Student: The target is phosphoribosyl-AMP cyclohydrolase from Bacillota.

Its sequence: MRAAVIDVQTLKFDEKGLIPAIVQDAETGKVLTLAYMNRQSLAISLEKGLTCFWSRSRQELWLKGKTSGNYQHIVELRADCDRDALLIRVRKEGPACHLGTDSCFDGAVFFVREER

The starting minibinder: MSKESQKVFEELSVILTRKNISDKELKEIAKIYAKLSKNPENRAMVISQAFFLFLKLGKRAEKFLSLLPKKLQKEVREYYERLNQ

Predicted complex (target, then binder):
Amino acid sequence: MRAAVIDVQTLKFDEKGLIPAIVQDAETGKVLTLAYMNRQSLAISLEKGLTCFWSRSRQELWLKGKTSGNYQHIVELRADCDRDALLIRVRKEGPACHLGTDSCFDGAVFFVREER
Amino acid sequence: MSKESQKVFEELSVILTRKNISDKELKEIAKIYAKLSKNPENRAMVISQAFFLFLKLGKRAEKFLSLLPKKLQKEVREYYERLNQ
């Protein structure tokens, strides 16, 4: 993966060993979810080419799609400018949200500005 | 989880991603995990990190696993089966 020249050691994990990851549909550009990784889930993700997250509530590694079949194949992984967040572009198989929606952001709209 | 345990897990998490981990280091890591796992709040993190080592170590994986308490060995194998199917 040529675009992944930057060493993982340059990433800034928070005090709990976590880094947030924005997951984006590589085909549509749609933001699918915000999840968290630790060093181990990131290493697994890169080796398998599939998103593996850290579940804060369950305190365990979570390979997305293992049970549901809704895998997310990593096309590209980027760090933000401060190296404290990830953008993961994926090619997904099925819904990204556990509620069955394409994106975790499809349901609730808090505010919409009507101009334009 | 206490701040002290969290710092230990963070330090271990860095070591676990190193290219090479010696047998001496693995023995020490196993002792640390055995101690940490006595507190139920730490058990999930111990299992996840030990599982990662199990994946990483290839031929050395069974030797490392044998250094852990038997209950923890079973939990790591069950975790491996869930994620490696």

Tutor: All structures and binding changes here are computed predictions, not laboratory measurements.

Student: The first trial is L55->Y, in the binder's helix 3. Is this variant going to bind the target worse?

Tutor: No, it is predicted to bind better. Leucine rests against the target's I44. Tyrosine keeps that contact, extends to K48 and hydrogen-bonds to E47, all on the same target helix. A ring tipped with a hydroxyl seems to suit a patch where nonpolar and charged residues sit side by side. This variant becomes the baseline, the best design so far, on which the next edit is made.

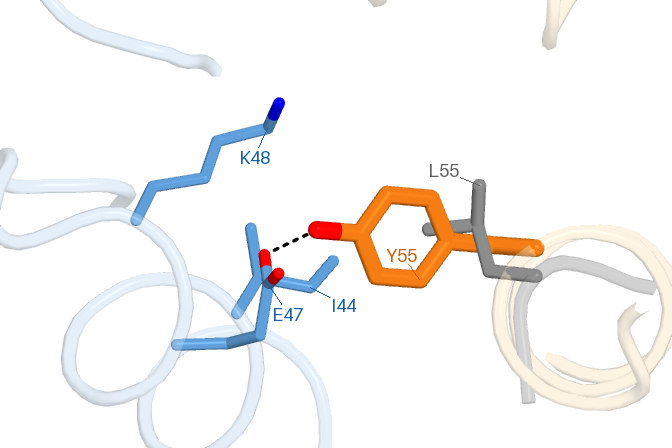
The binder's L55->Y edit, with the old side chain in gray, the new one in orange and target residues I44, E47 and K48 in blue. In every panel, a dashed line is a polar contact in that particular model; a bond that most other predictions lack is treated as absent in the text.

Student: Is binding to the target preserved in the Y55->D variant?

Tutor: No, predicted binding is greatly reduced, and the binder can no longer be placed reliably on the target. Aspartate lacks the ring that lies against the target's I44 and K48, and it would bring a negative charge near E47. Either could contribute to the loss. Y55 stays.

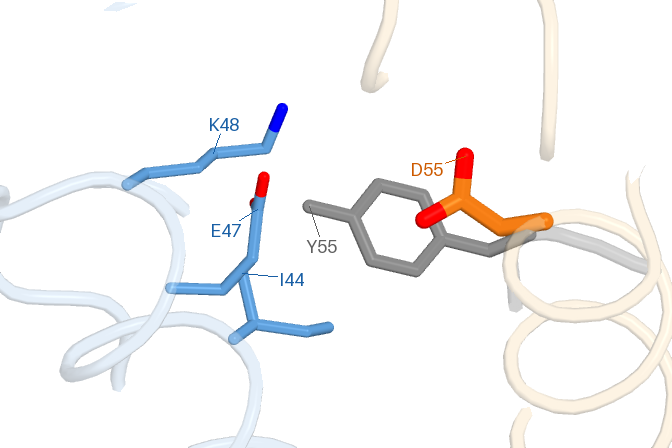
The binder's Y55->D edit, with target residues I44, E47 and K48.

Student: Summarise the binding consequence of K3->H, in the binder's helix 1.

Tutor: Essentially unaltered binding is predicted. Neither lysine nor histidine makes a lasting contact with the target, which probably explains the tolerance. Elsewhere, the binder's L83 picks up a contact with the target's W62, to no clear benefit. The baseline keeps K3.

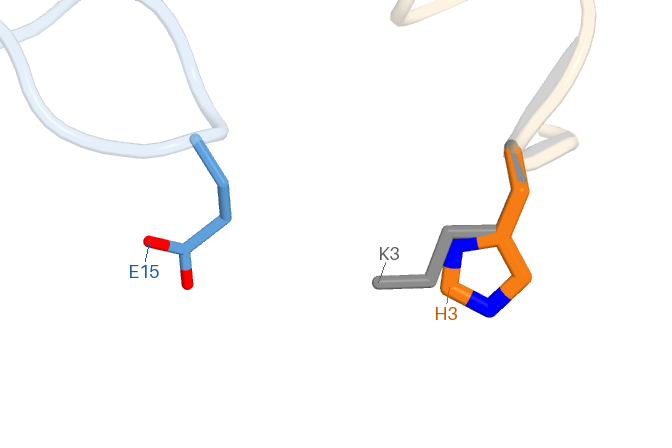
The binder's K3->H edit, with target residue E15.

Student: Is the L83->F variant, edited in helix 5, going to bind the target worse?

Tutor: No, better, according to the prediction. Leucine touches the target's L61 and L63, while phenylalanine also reaches I44 and C52, so the larger ring probably fills this hydrophobic patch more completely. Meanwhile, the binder's S13 trades a hydrogen bond to the target's R39 for one to Q40, and the binder's Y79 stops leaning on L61. F83 joins the baseline.

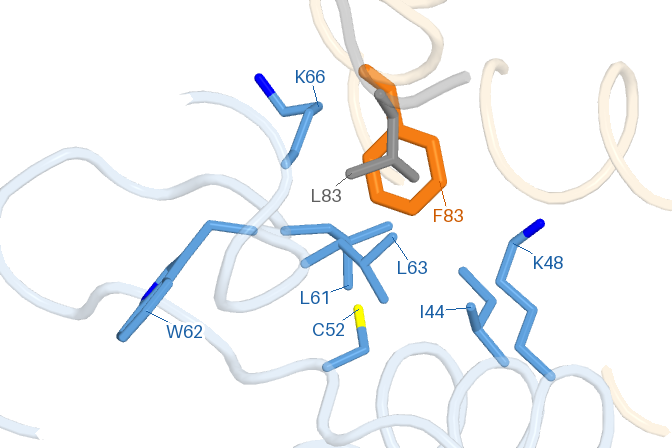
The binder's L83->F edit, with target residues including I44, C52, L61 and L63.

Student: Is binding preserved with L16->F, in helix 1?

Tutor: No, modelled binding is sharply reduced. Both side chains lie against the target's Q40, but their neighbours change. The binder's S13 loses its hydrogen bonds to Q40 and turns to the target's R39, while the binder's V14 loses touch with R39. The bulkier ring may be shifting this stretch of helix out of position. L16 is retained.

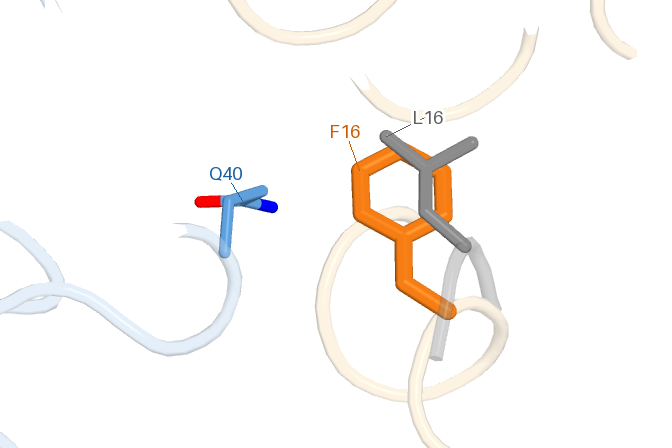
The binder's L16->F edit, with target residue Q40.

Student: What is the binding consequence of S13->I, a turn earlier on that helix?

Tutor: Much weaker binding is expected. Serine hydrogen-bonds to the target's Q40 through both its backbone and its side chain. Isoleucine, branched and without a hydroxyl, merely presses against the target's R39 and Q40, and the binder's V14 and T17 come away from R39. A new hydrogen bond from the binder's S48 to Q40 apparently cannot compensate. S13 stays.

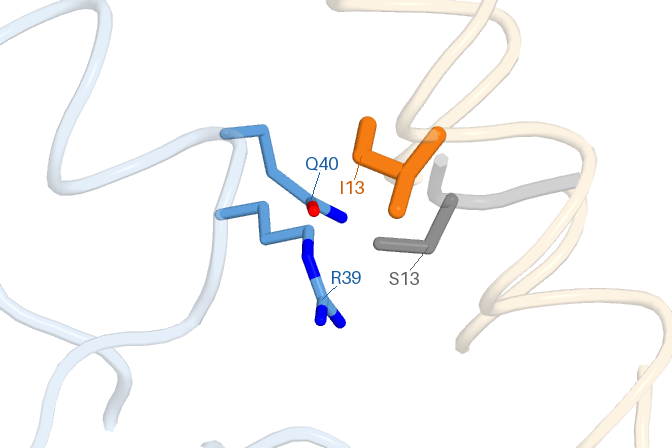
The binder's S13->I edit, with target residues R39 and Q40.

Student: Is N84->Y, in helix 5, going to make binding worse?

Tutor: No, the variant is predicted to bind about equally well. Asparagine only grazes the target's K66, and tyrosine does no more than brush K48 and K66. This position seems to lie at the rim of the interface, where a larger side chain finds little to hold. The edit is not carried forward.

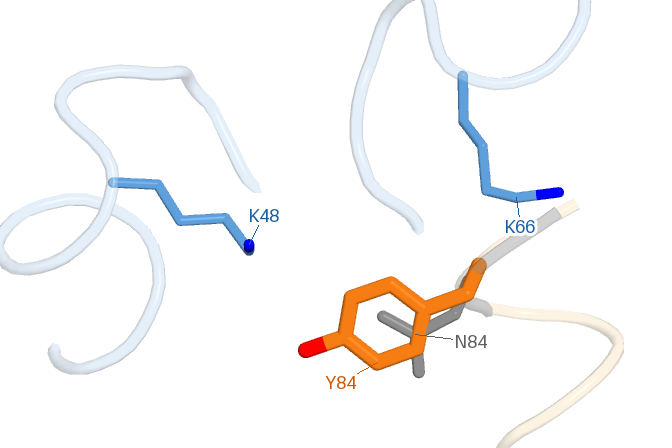
The binder's N84->Y edit, with target residues K48 and K66.

Student: Is binding to the target preserved in the F83->S variant?

Tutor: No, it drops steeply in the prediction. Serine gives up the ring's contacts with the target's I44, C52, L61 and L63, and just skims K66. The backbone of the binder's N84 gains a hydrogen bond to K66 without rescuing the design. With phenylalanine ahead of leucine and serine far behind, hydrophobic bulk appears to be what counts here. The baseline keeps F83.

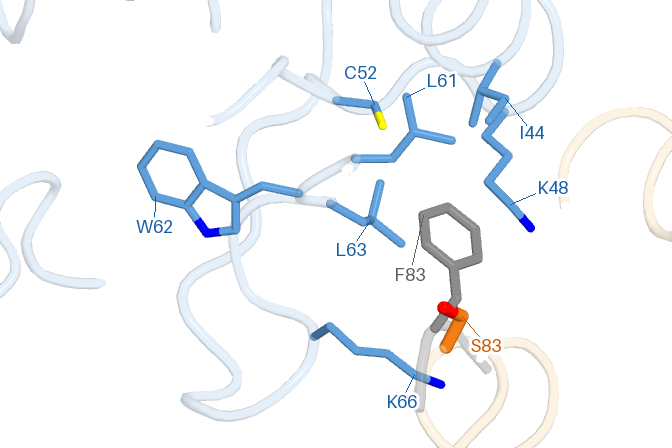
The binder's F83->S edit, with target residues including I44, C52, L61, L63 and K66.

Student: Summarise the binding consequence of E10->N, in helix 1.

Tutor: Enhanced binding is predicted. Glutamate forms a salt bridge with the target's R39, whereas asparagine hydrogen-bonds to the backbone of E15, in a target loop. That loop carries the acidic D14 and E15, so a short, neutral amide may sit there more comfortably than another negative charge, even at the cost of a salt bridge. N10 enters the baseline.

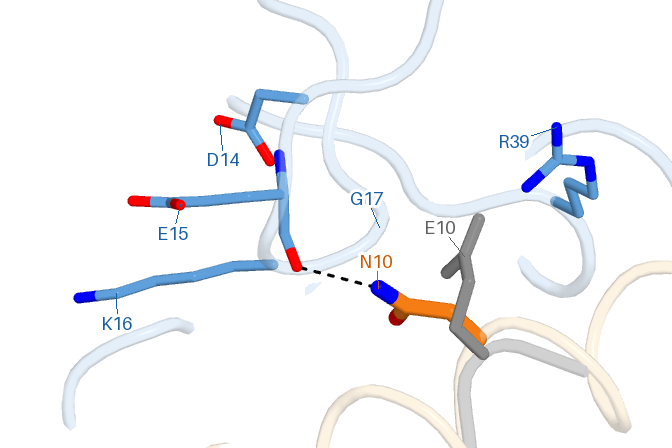
The binder's E10->N edit, with target residues D14, E15, K16, G17 and R39.

Student: Is the Y79->R variant, edited in helix 5, going to bind the target worse?

Tutor: No, computed binding is about the same. Tyrosine lies against the target's E60 and hydrogen-bonds to the backbone of L61, while arginine makes a salt bridge with E60 instead. The binder's S48 also gains a hydrogen bond to the target's Q59 backbone, and its Y55 settles against the target's E47. Gains and losses seem to cancel, and Y79 stays.

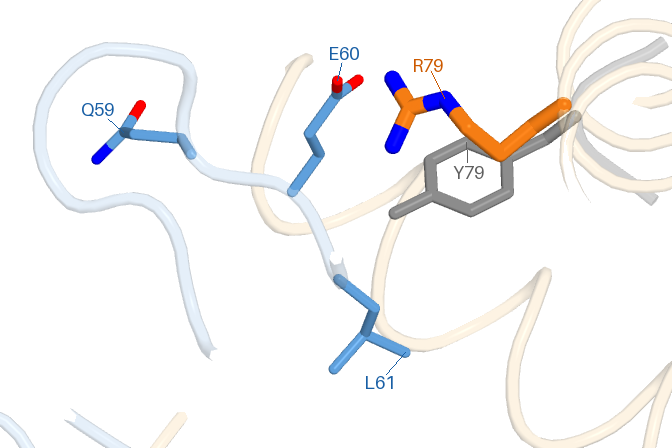
The binder's Y79->R edit, with target residues Q59, E60 and L61.

Student: Is binding preserved with F51->V, in helix 3?

Tutor: No, it is predicted to be reduced. Phenylalanine reaches L61 on a target strand, but valine has no consistent contact with the target. Both are hydrophobic, so the likely difference is reach, with valine too short to span the gap. F51 is retained.

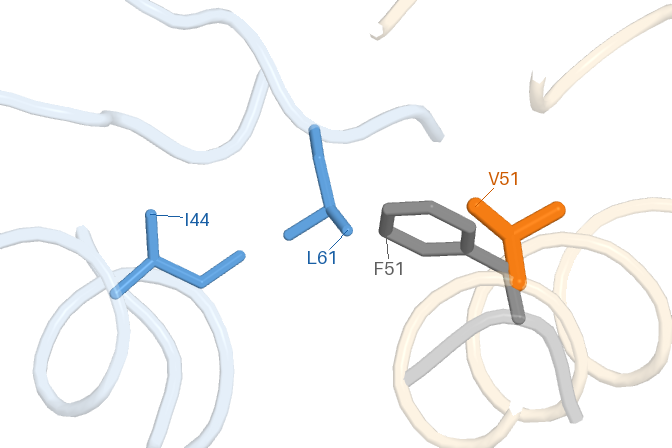
The binder's F51->V edit, with target residues I44 and L61.

Student: Back in helix 1, what does S13->Y mean for binding?

Tutor: Greatly reduced binding, by prediction. No dependable arrangement of the complex emerges, so there are no new contacts to explain the result. Tyrosine has a hydroxyl, but holds it much farther from the backbone than serine does. It probably cannot reproduce serine's hydrogen bonds to the target's Q40, and may not fit at all. The baseline is unchanged.

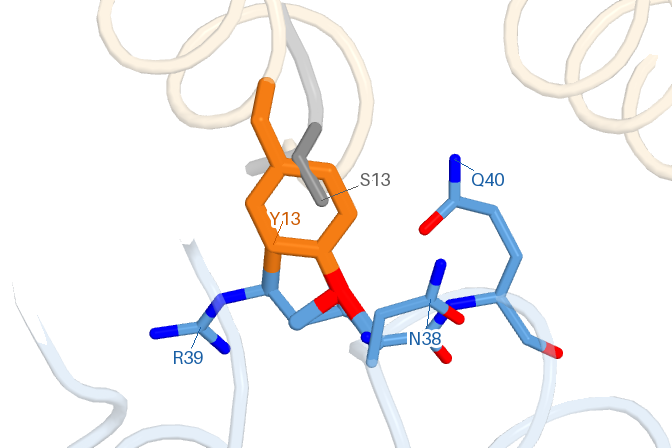
The binder's S13->Y edit, with target residues N38, R39 and Q40.

Student: Is the S13->D variant going to bind the target worse?

Tutor: Yes, far worse in the prediction. Aspartate sits against the target's R39, forms a salt bridge with it and still hydrogen-bonds to Q40, which all sounds favorable. However, the bond from the binder's backbone to Q40 is gone. Together with isoleucine and tyrosine, this suggests that the site depends on serine's small size and exact bonding geometry. S13 stays.

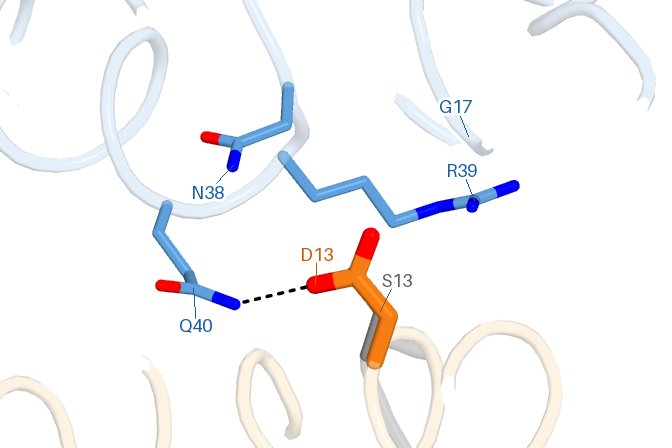
The binder's S13->D edit, with target residues G17, N38, R39 and Q40.

Student: Is binding to the target preserved in the L16->Y variant?

Tutor: No, modelled binding is reduced. Tyrosine touches the target's Q40 as leucine does, but the binder's S13 loses its hydrogen bonds to that residue. Phenylalanine causes the same loss, which supports the idea that an aromatic ring here disturbs the neighbouring polar contacts. The baseline keeps L16.

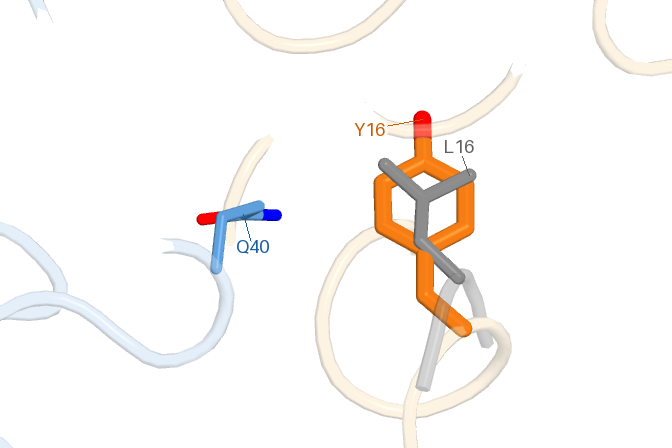
The binder's L16->Y edit, with target residue Q40.

Student: Summarise the binding consequence of F52->I, in helix 3.

Tutor: A large fall in binding is predicted. Phenylalanine covers Q40, A43 and I44 on the target helix. With isoleucine the binder's placement is too uncertain to read contacts from. A plausible inference is that a shorter, branched side chain cannot replace the broad, flat ring on this surface. F52 is retained.

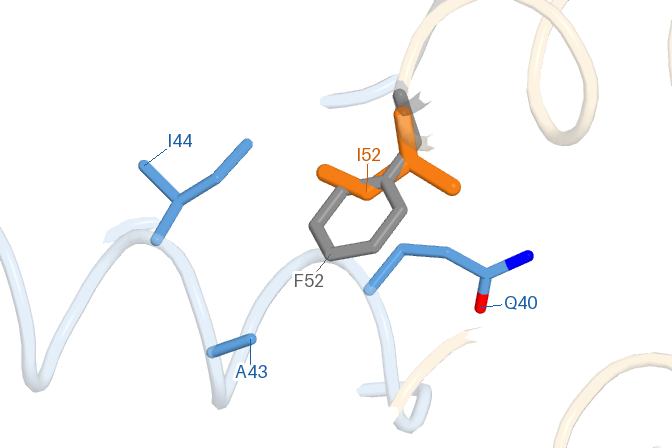
The binder's F52->I edit, with target residues Q40, A43 and I44.

Student: Is N10->Q, in helix 1, going to make binding worse?

Tutor: Yes, it is expected to be worse. Glutamine keeps the hydrogen bond to the target's E15 backbone and adds contact with E15 and G17, but the binder's Q6 loses touch with the target's K16. The longer side chain may hold the helix less favorably against this loop, though the contacts alone do not settle it. N10 stays.

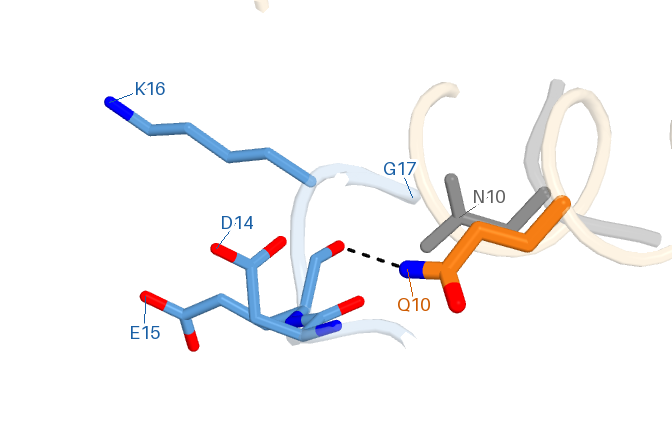
The binder's N10->Q edit, with target residues D14, E15, K16 and G17.

Student: Which design comes out best overall?

Tutor: The one carrying E10->N/L55->Y/L83->F. It is predicted to bind far better than the start, and its interface is modelled with confidence.

Its sequence: MSKESQKVFNELSVILTRKNISDKELKEIAKIYAKLSKNPENRAMVISQAFFLFYKLGKRAEKFLSLLPKKLQKEVREYYERFNQ

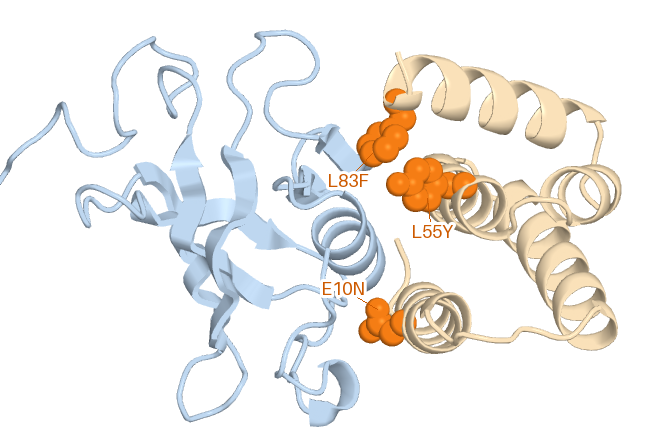
The whole final complex, with the target in pale blue, the binder in pale orange and the side chains that differ from the start as orange spheres.

Student: What does this target want from a binder?

Tutor: The predictions favor aromatic side chains on binder helices 3 and 5, covering the target's hydrophobic surface. The binder's F51 meets L61, its F52 covers Q40, A43 and I44, and its F83 spans I44, C52, L61 and L63. At binder position 55 they favor tyrosine, which combines contact with the target's I44 and K48 with a hydrogen bond to E47. The smaller residues tried at these positions all fare worse.

On helix 1 they favor a compact, precise fit: serine at 13 to hydrogen-bond with the target's Q40, leucine beside it at 16, and asparagine at 10 for the target's E15 backbone. Binder positions 3 and 84 tolerate the edits tried, and 79 accepts tyrosine or arginine against the target's E60.

For predicted binding, avoid larger residues at binder position 13, aromatic rings at 16, longer side chains at 10, aspartate at 55, and shrinking any of the phenylalanines at 51, 52 and 83.